# A nanobody against a DUF1971 domain-containing protein

The target was a DUF1971 domain-containing protein from Alphaproteobacteria.

Target sequence: MLNTFPNNLVRYSETSVFNEDTVPEGLQRNHKTKPGVWAKAVVTRGSIDYILEDTPEDVLRVDAGNFALIEPEVPHHVRVTGEVTFQLEFYRAQNT

Starting nanobody, numbered sequentially along its chain: EVQLVESGGGLVQAGGSLRLSCVASGIDIEDDELAWYRQPPGNERDWVATIKDDKTSYADSVKGRFTVSRDNAKNTLYLQMNSLEPEDTATYYCWDYNEGIWGQGTLVTVSS

Structure prediction before any mutation:
Amino acid sequence: MLNTFPNNLVRYSETSVFNEDTVPEGLQRNHKTKPGVWAKAVVTRGSIDYILEDTPEDVLRVDAGNFALIEPEVPHHVRVTGEVTFQLEFYRAQNT
Amino acid sequence: EVQLVESGGGLVQAGGSLRLSCVASGIDIEDDELAWYRQPPGNERDWVATIKDDKTSYADSVKGRFTVSRDNAKNTLYLQMNSLEPEDTATYYCWDYNEGIWGQGTLVTVSS
Repeated sequence: MLNTFPNNLVRYSETSVFNEDTVPEGLQRNHKTKPGVWAKAVVTRGSIDYILEDTPEDVLRVDAGNFALIEPEVPHHVRVTGEVTFQLEFYRAQNT
Repeated sequence: EVQLVESGGGLVQAGGSLRLSCVASGIDIEDDELAWYRQPPGNERDWVATIKDDKTSYADSVKGRFTVSRDNAKNTLYLQMNSLEPEDTATYYCWDYNEGIWGQGTLVTVSS
């Protein structure tokens, strides 16, 4: 997973911090980022499930202190089953 | 350049209405998940409304008073705000979840 995260990416934005009551519904069903847009779903409390639409049976649980890497254009969704705190951080290439 | 630009904010009396616009440039918003957030003075940004594939959702505090919509031909997201209350006073931001960008914000002040 980290082998595909280019070393020239810079963080350019982030969402508000989400909890189990504020997670956007659109993140919880078929979602993807634009070309060149990378993201991390960073969990600080509880856990999320990160699911690729191509392999929905392969659920990645992301616990506090960890993150899911979101690659550009890859269809995915987040599933929340309990108490959680997490935030999306957005990254793109620095043109250098 | 990719950007979102909000407009339509201003001073309005309680019970009044405003329509906010968010014009996107450098991207096409047609298939995107778009949202309105608001930041009351001295507070964090709170979610207001989301639209994806013409499905909408709203925070409980605005349900029945606010309507989010979009016009793909104009590449514009809208927020129709009715029955405004002083508690709706905030800077309103549009957000694109697929591009990961915020607009600059537009200030709405609701006077009693």

Every structure and binding effect described here was computed, not measured.

## The CDR3 backbone and the target strand

The first candidate combined K55Y in CDR2 with G100S in CDR3, and predicted binding fell sharply. In the starting design, binder K55 only grazed target R29, while the backbone of G100 hydrogen-bonded to S13 in a target strand. The edited binder could not be placed reliably. Glycine permits close approaches and backbone angles that other residues resist, so even serine may have been too large, although K55Y could also have contributed.

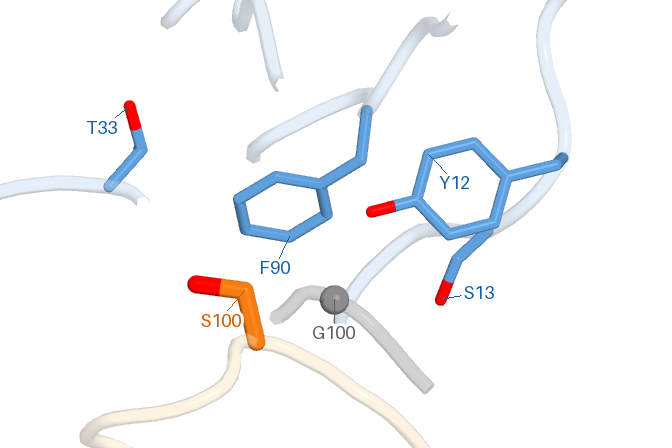
G100S near target Y12, S13 and F90, with the old side chain gray, the new one orange and target residues blue. Only one of the repeated predictions is pictured each time, with dashes for its possible hydrogen bonds; the text follows the consensus of the predictions, so the two can differ.

Upon N98I and G100L, the modelled complex formed far less readily. Binder N98, in CDR3, had hydrogen-bonded to the backbone of target K32 and paired its own backbone with that of target K34. Isoleucine has no side-chain amide for the K32 bond, and leucine added bulk where glycine had been. No convincing arrangement emerged.

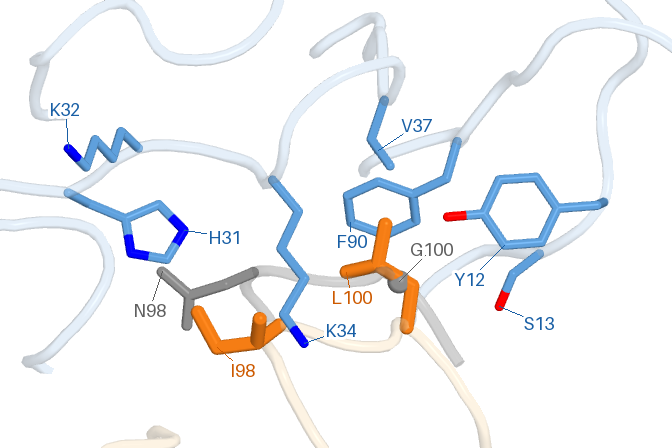
G100L and N98I near target S13, K32 and K34.

Y97A with G100R presumably made the binder much inferior to the best design so far, still the starting sequence. The CDR3 ring of Y97 had rested against P24 in a target loop. Alanine removed that ring while arginine put a long, charged chain at position 100, and the model found no dependable fit.

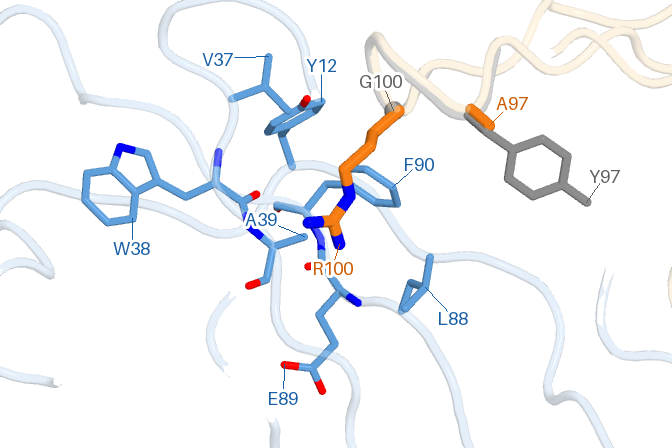
Y97A and G100R, laid onto the earlier design's pose, near target Y12, V37 and F90.

E33L, Y97H and G100W together appeared to compromise predicted binding severely. Binder E33, in CDR1, had lain against G26 in a target helix and hydrogen-bonded to its backbone. That position, the ring beside target P24 and the glycine beside target S13 all changed at once, so the uncertain placement that followed could not be traced to one edit.

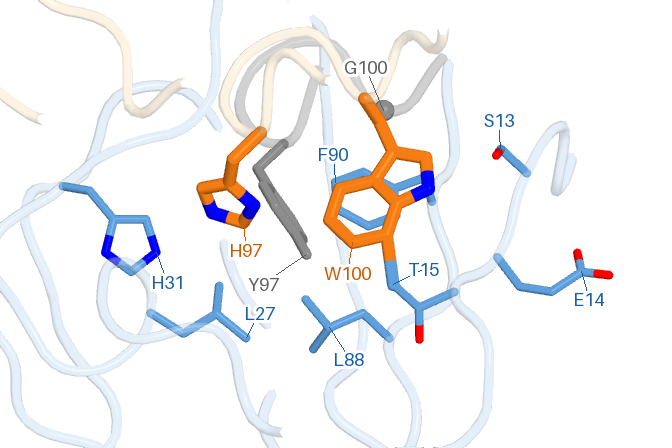
G100W and Y97H near target S13, T15, L27 and F90.

## The target loop and its neighboring surfaces

With D28Y and N98D, predicted binding went down. Binder position 28, in CDR1, kept its backbone hydrogen bond to target K34. D98 also stayed paired with K34 but lost the bond to the target K32 backbone, plausibly because aspartate cannot donate a hydrogen bond as asparagine does. Binder E99 gained a salt bridge to K34, while binder K52 lost its bonds to target G26 and N30.

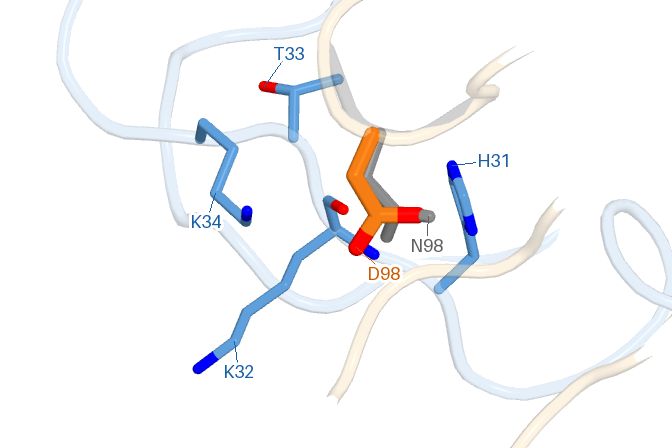
N98D near target H31, K32 and K34.

After K52I and Y97L, the complex was predicted to form about as readily, and neither edit was kept. In CDR2, K52 had hydrogen-bonded to the backbone of target G26, R29 and N30, whereas isoleucine only brushed G26. L97 touched target H31 instead of P24, and binder E33 no longer rested against G26. Relieving the repulsion between K52 and the positive R29 may have offset these losses.

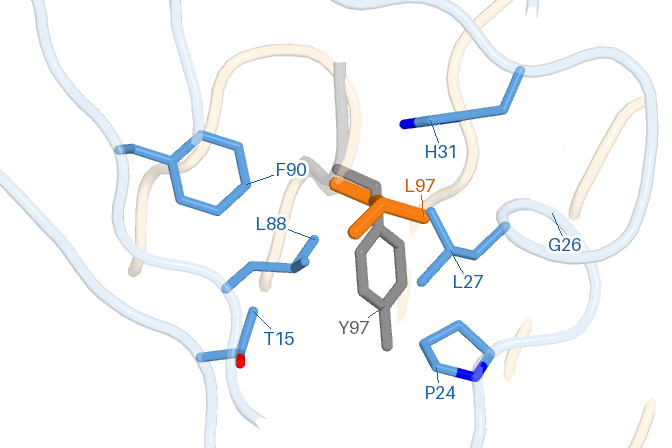
Y97L near target P24, L27 and H31.

The CDR3 edits W95F and I101D left the binder presumably on par with the best design so far, and were set aside. W95 had covered target S13, T15 and F90, and the smaller phenylalanine still reached T15 and F90. I101 had only skimmed target Y12 and S13, so little seemed to be lost when aspartate made no lasting contact.

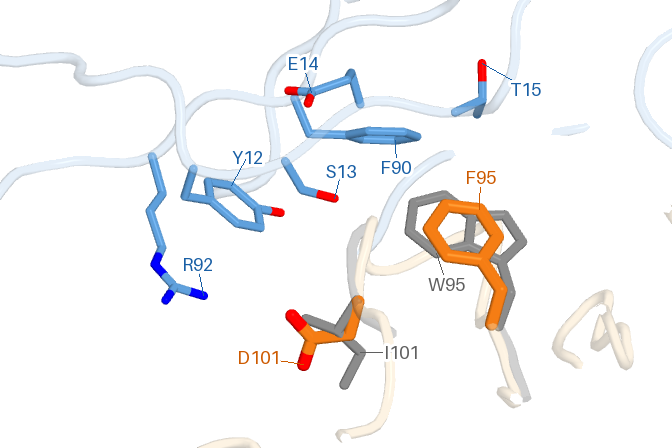
W95F and I101D near target Y12, S13, T15 and F90.

N98K with G100D appeared to weaken modelled binding drastically. The binder had no well-defined position, leaving the former bonds to target K32, K34 and S13 unaccounted for. A lysine beside those target lysines could have been repelled, and aspartate may have crowded the glycine's site.

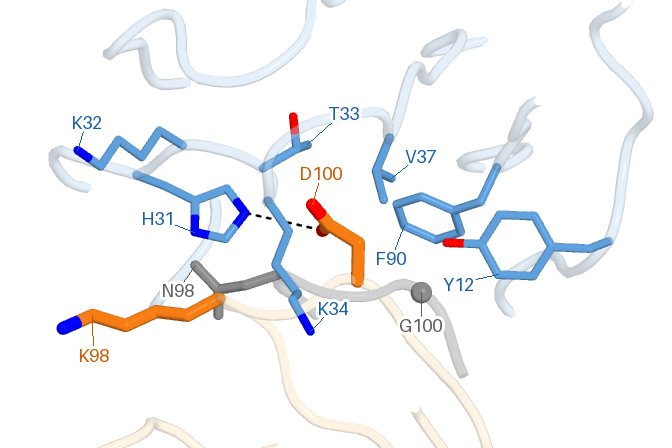
N98K and G100D near target Y12, K32 and K34.

For E33L with E99D, the predicted direction of binding was upward, and this candidate became the best design so far. L33 gave up the hydrogen bond to target G26 but lay against both G26 and L27. In CDR3, D99 kept the glutamate's backbone bond to target Y12 and its contact with target K34. Binder Y97 gained contacts with target F18 and L27, suggesting that better nonpolar packing outweighed the lost bonds, including those from binder K52 to target G26 and N30.

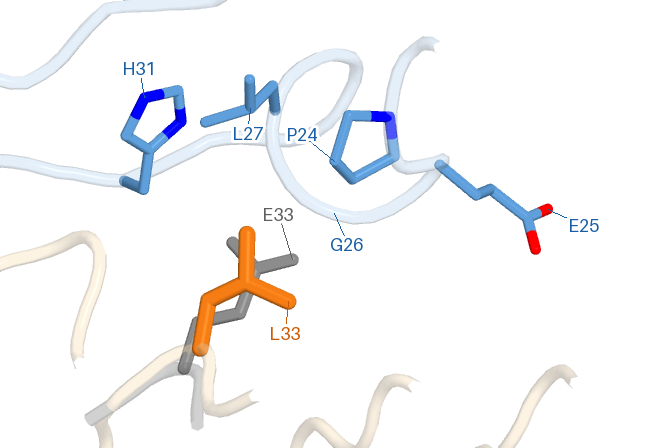
E33L near target P24, G26 and L27.

## CDR3 between the target strand and loop

Upon L33T, Y97W and G100S, made in this new background, the computed complex formed much less readily. Binder L33 had touched target G26 and L27, and Y97 had nestled among target T15, F18, P24 and L27. Threonine offered less nonpolar surface and tryptophan needed more room. Either change, or the loss of glycine, might explain why no trustworthy structure resulted.

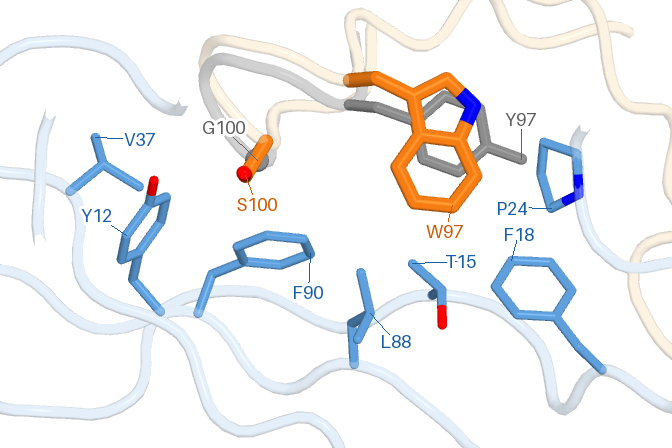
Y97W and G100S near target Y12, F18, P24 and F90.

Y97K and G100D presumably left the binder far inferior to the best design so far. Lysine brought a charge to the largely nonpolar patch that tyrosine had occupied, and aspartate brought another to the position bonded to target S13. Burying either would be costly, and the binder's placement became uncertain.

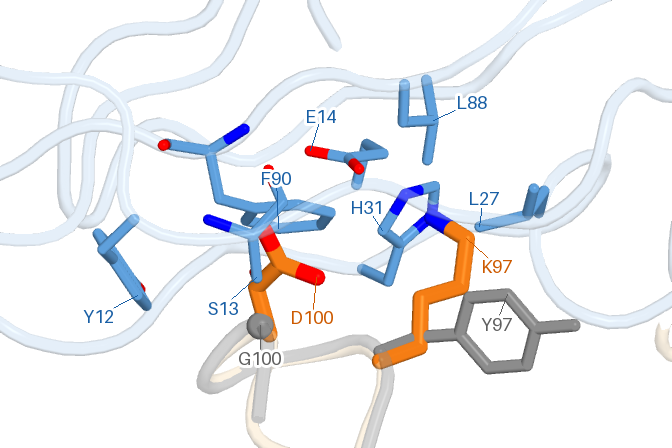
Y97K and G100D, laid onto the earlier design's pose, near target S13, L27 and F90.

N98D with G100L appeared to damage predicted binding heavily. Nothing definite replaced the contacts with target K32, K34 and S13. An earlier candidate carrying D98 had still docked with its backbone paired to K34, which cast more suspicion on the leucine, although the backgrounds differed.

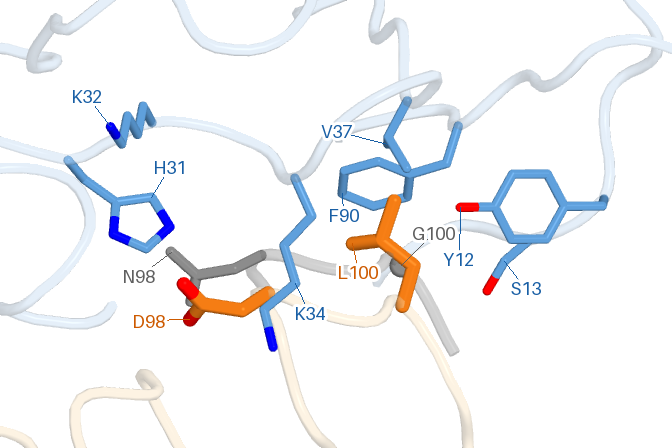
N98D and G100L near target S13, K32 and K34.

With K52R and G100D, predicted binding dropped steeply. Binder K52 had no persistent target contact in this background, and arginine preserved its charge, yet the complex could no longer be modelled with confidence. The likelier cause was replacing G100, whose backbone had held target S13.

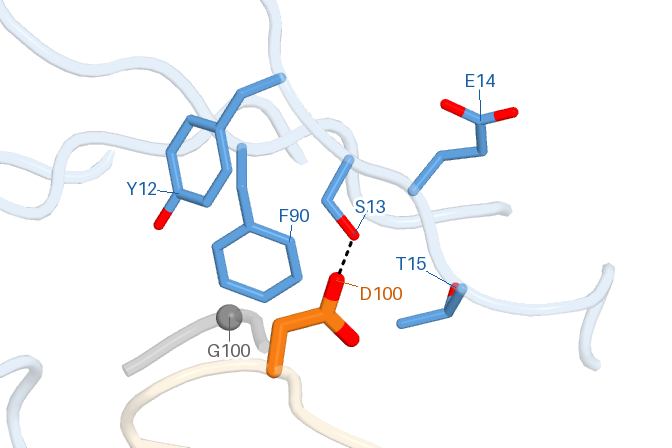
G100D near target Y12, S13 and F90.

Upon Y97K and N98G, the complex was expected to form far less readily. No reliable arrangement was found even with binder G100 intact. The edits removed both the ring that met target F18, P24 and L27 and the amide that bonded to target K32, and the added glycine may have loosened CDR3.

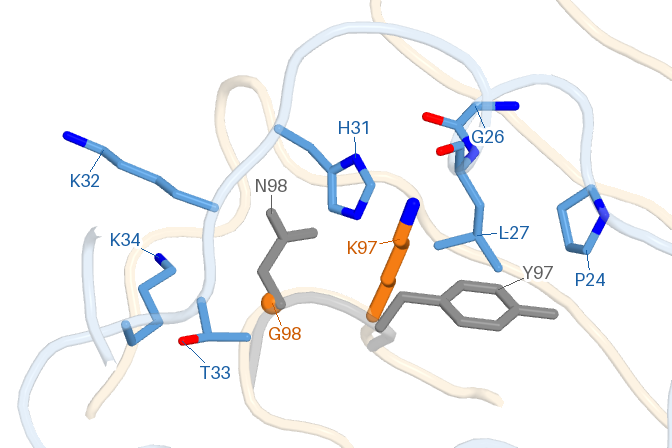
Y97K and N98G, laid onto the earlier design's pose, near target P24, L27, K32 and K34.

N98V with D99G presumably made the binder inferior to the best design so far. The backbone bonds from position 98 to target K34 and from position 99 to target Y12 survived. However, valine could only lean against target K32 where asparagine had hydrogen-bonded, and glycine lost the aspartate's contact with K34. The backbone seemed to preserve the alignment while these side chains added to the predicted strength.

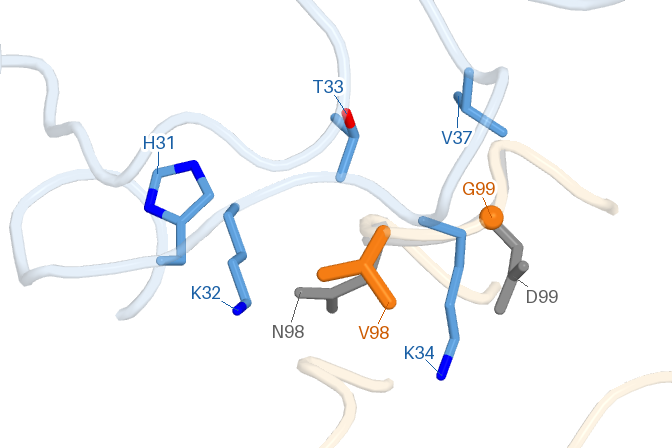
N98V and D99G near target K32, T33 and K34.

W95S with N98W appeared to undermine predicted binding greatly. Serine lost the tryptophan's contacts with target S13, T15 and F90. W98 reached target L27 and H31 and stayed paired with K34, but gave up the bond to the target K32 backbone. Its new contacts, and a new hydrogen bond from binder framework residue W102 to target S13, apparently did not compensate.

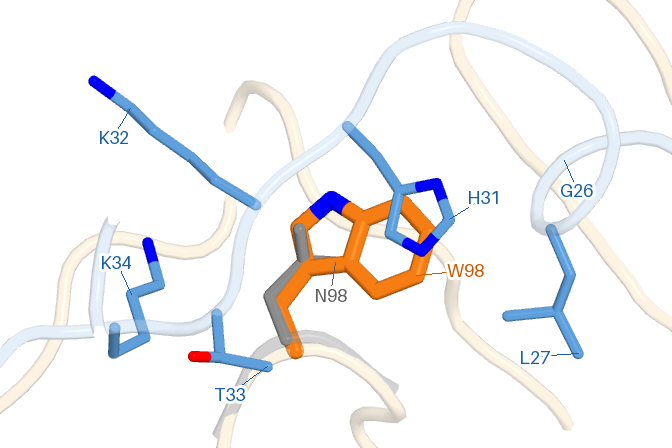
N98W near target L27, H31, K32 and K34.

## The target helix and the rim of the interface

For L33Y with W95H, predicted binding moved upward, and the pair was carried forward. Y33 extended the leucine's coverage of target G26 and L27 to P24 and H31, and hydrogen-bonded to the G26 backbone. Binder K52 regained backbone contacts at target G26 and R29. H95 only grazed target T15, and binder Y97 withdrew from target F18 and L27. The gain therefore probably arose around the tyrosine at 33, though the edits were not tried separately.

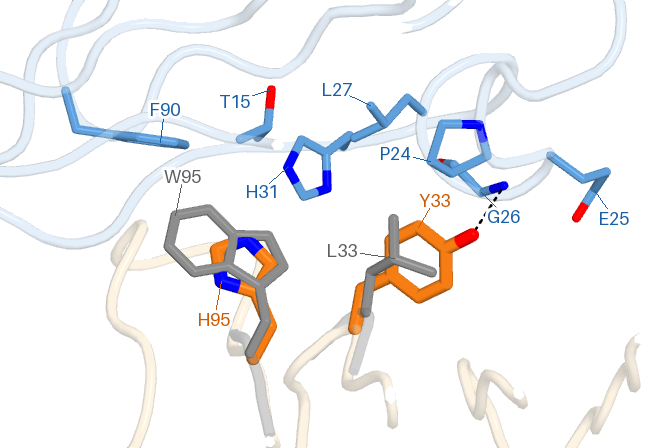
L33Y and W95H near target T15, P24, G26, L27 and H31.

Upon D28R, S57N and I101F, the modelled complex formed more readily, giving a new best design so far. R28 kept the backbone bond to target K34. In CDR2, N57 hydrogen-bonded to target E25, where serine had made no sustained contact. F101 settled against target Y12, which isoleucine had scarcely reached. Both additions plausibly helped, but their shares were unknown.

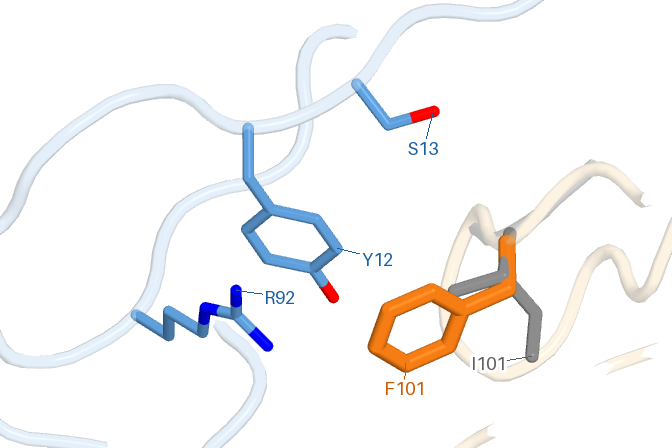
I101F near target Y12, S13 and R92.

Y33E, K52I and K55D presumably made the binder inferior to the best design so far. E33 hydrogen-bonded to the backbone of target E25, G26 and L27 but lost the ring's packing against L27 and H31. I52 gave up the lysine's bonds to target G26, R29 and N30. D55 traded a salt bridge with E25 for one with R29, leaving its negative charge near E25. Binder N98 also stopped resting against target K34. New contacts from binder Y37 to target S16 and from binder Y97 to target F18 evidently fell short of these losses.

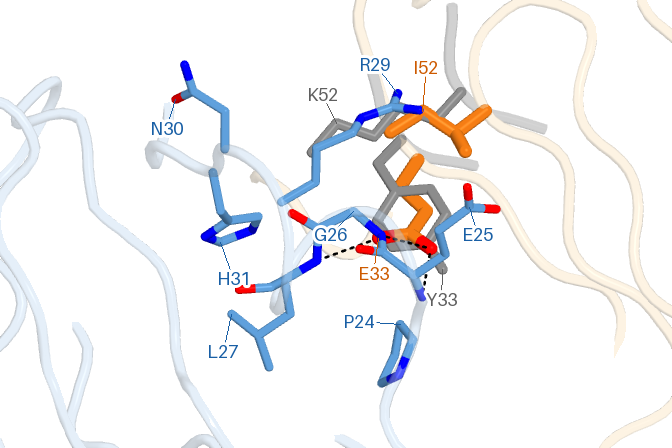
Y33E and K52I near target E25, G26, L27, R29 and H31.

## What this target wants from a binder

The best design overall carried D28R, E33Y, S57N, W95H, E99D and I101F. It had a confidently modelled interface and was predicted to bind far better than the start.

Final sequence: EVQLVESGGGLVQAGGSLRLSCVASGIRIEDDYLAWYRQPPGNERDWVATIKDDKTNYADSVKGRFTVSRDNAKNTLYLQMNSLEPEDTATYYCHDYNDGFWGQGTLVTVSS

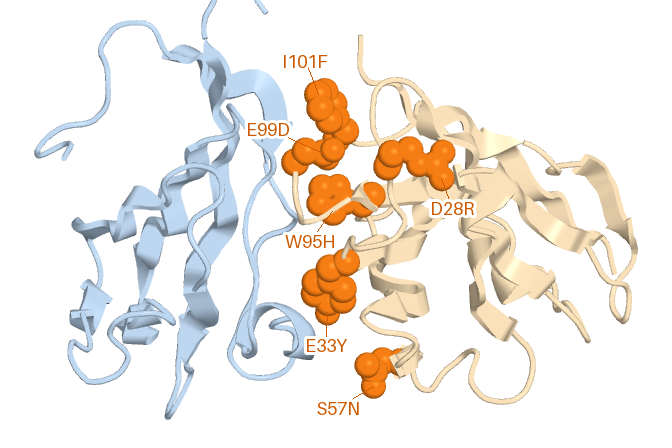
The final complex, with the target pale blue, the binder pale orange and side chains that differ from the start as orange spheres.

The predictions favored a CDR3 anchored by hydrogen bonds involving the backbone: binder N98 to target K32 and K34, D99 to Y12 and G100 to S13, continued by framework W102 to E14. Position 100 appeared to need glycine, since every candidate replacing it lost a reliable fit, though always alongside other edits. Asparagine was preferred at 98, and an acidic side chain at 99 lay beside target K34, which also formed a salt bridge with binder D32.

Around that anchor, the predictions favored aromatic rings at binder 33 over the target helix, at 97 against target P24 and at 101 against target Y12. Position 95 tolerated phenylalanine or histidine in the combinations tried. In CDR2, the favored arrangement was polar, with K52 bonded to the target backbone, D53 paired with target R29, and K55 and N57 meeting target E25.

The changes to avoid, on these predictions, were any side chain at 100, loss of the amide at 98, lysine at 97, and swapping the ring at 33 and the lysines at 52 and 55 together for acidic or aliphatic residues.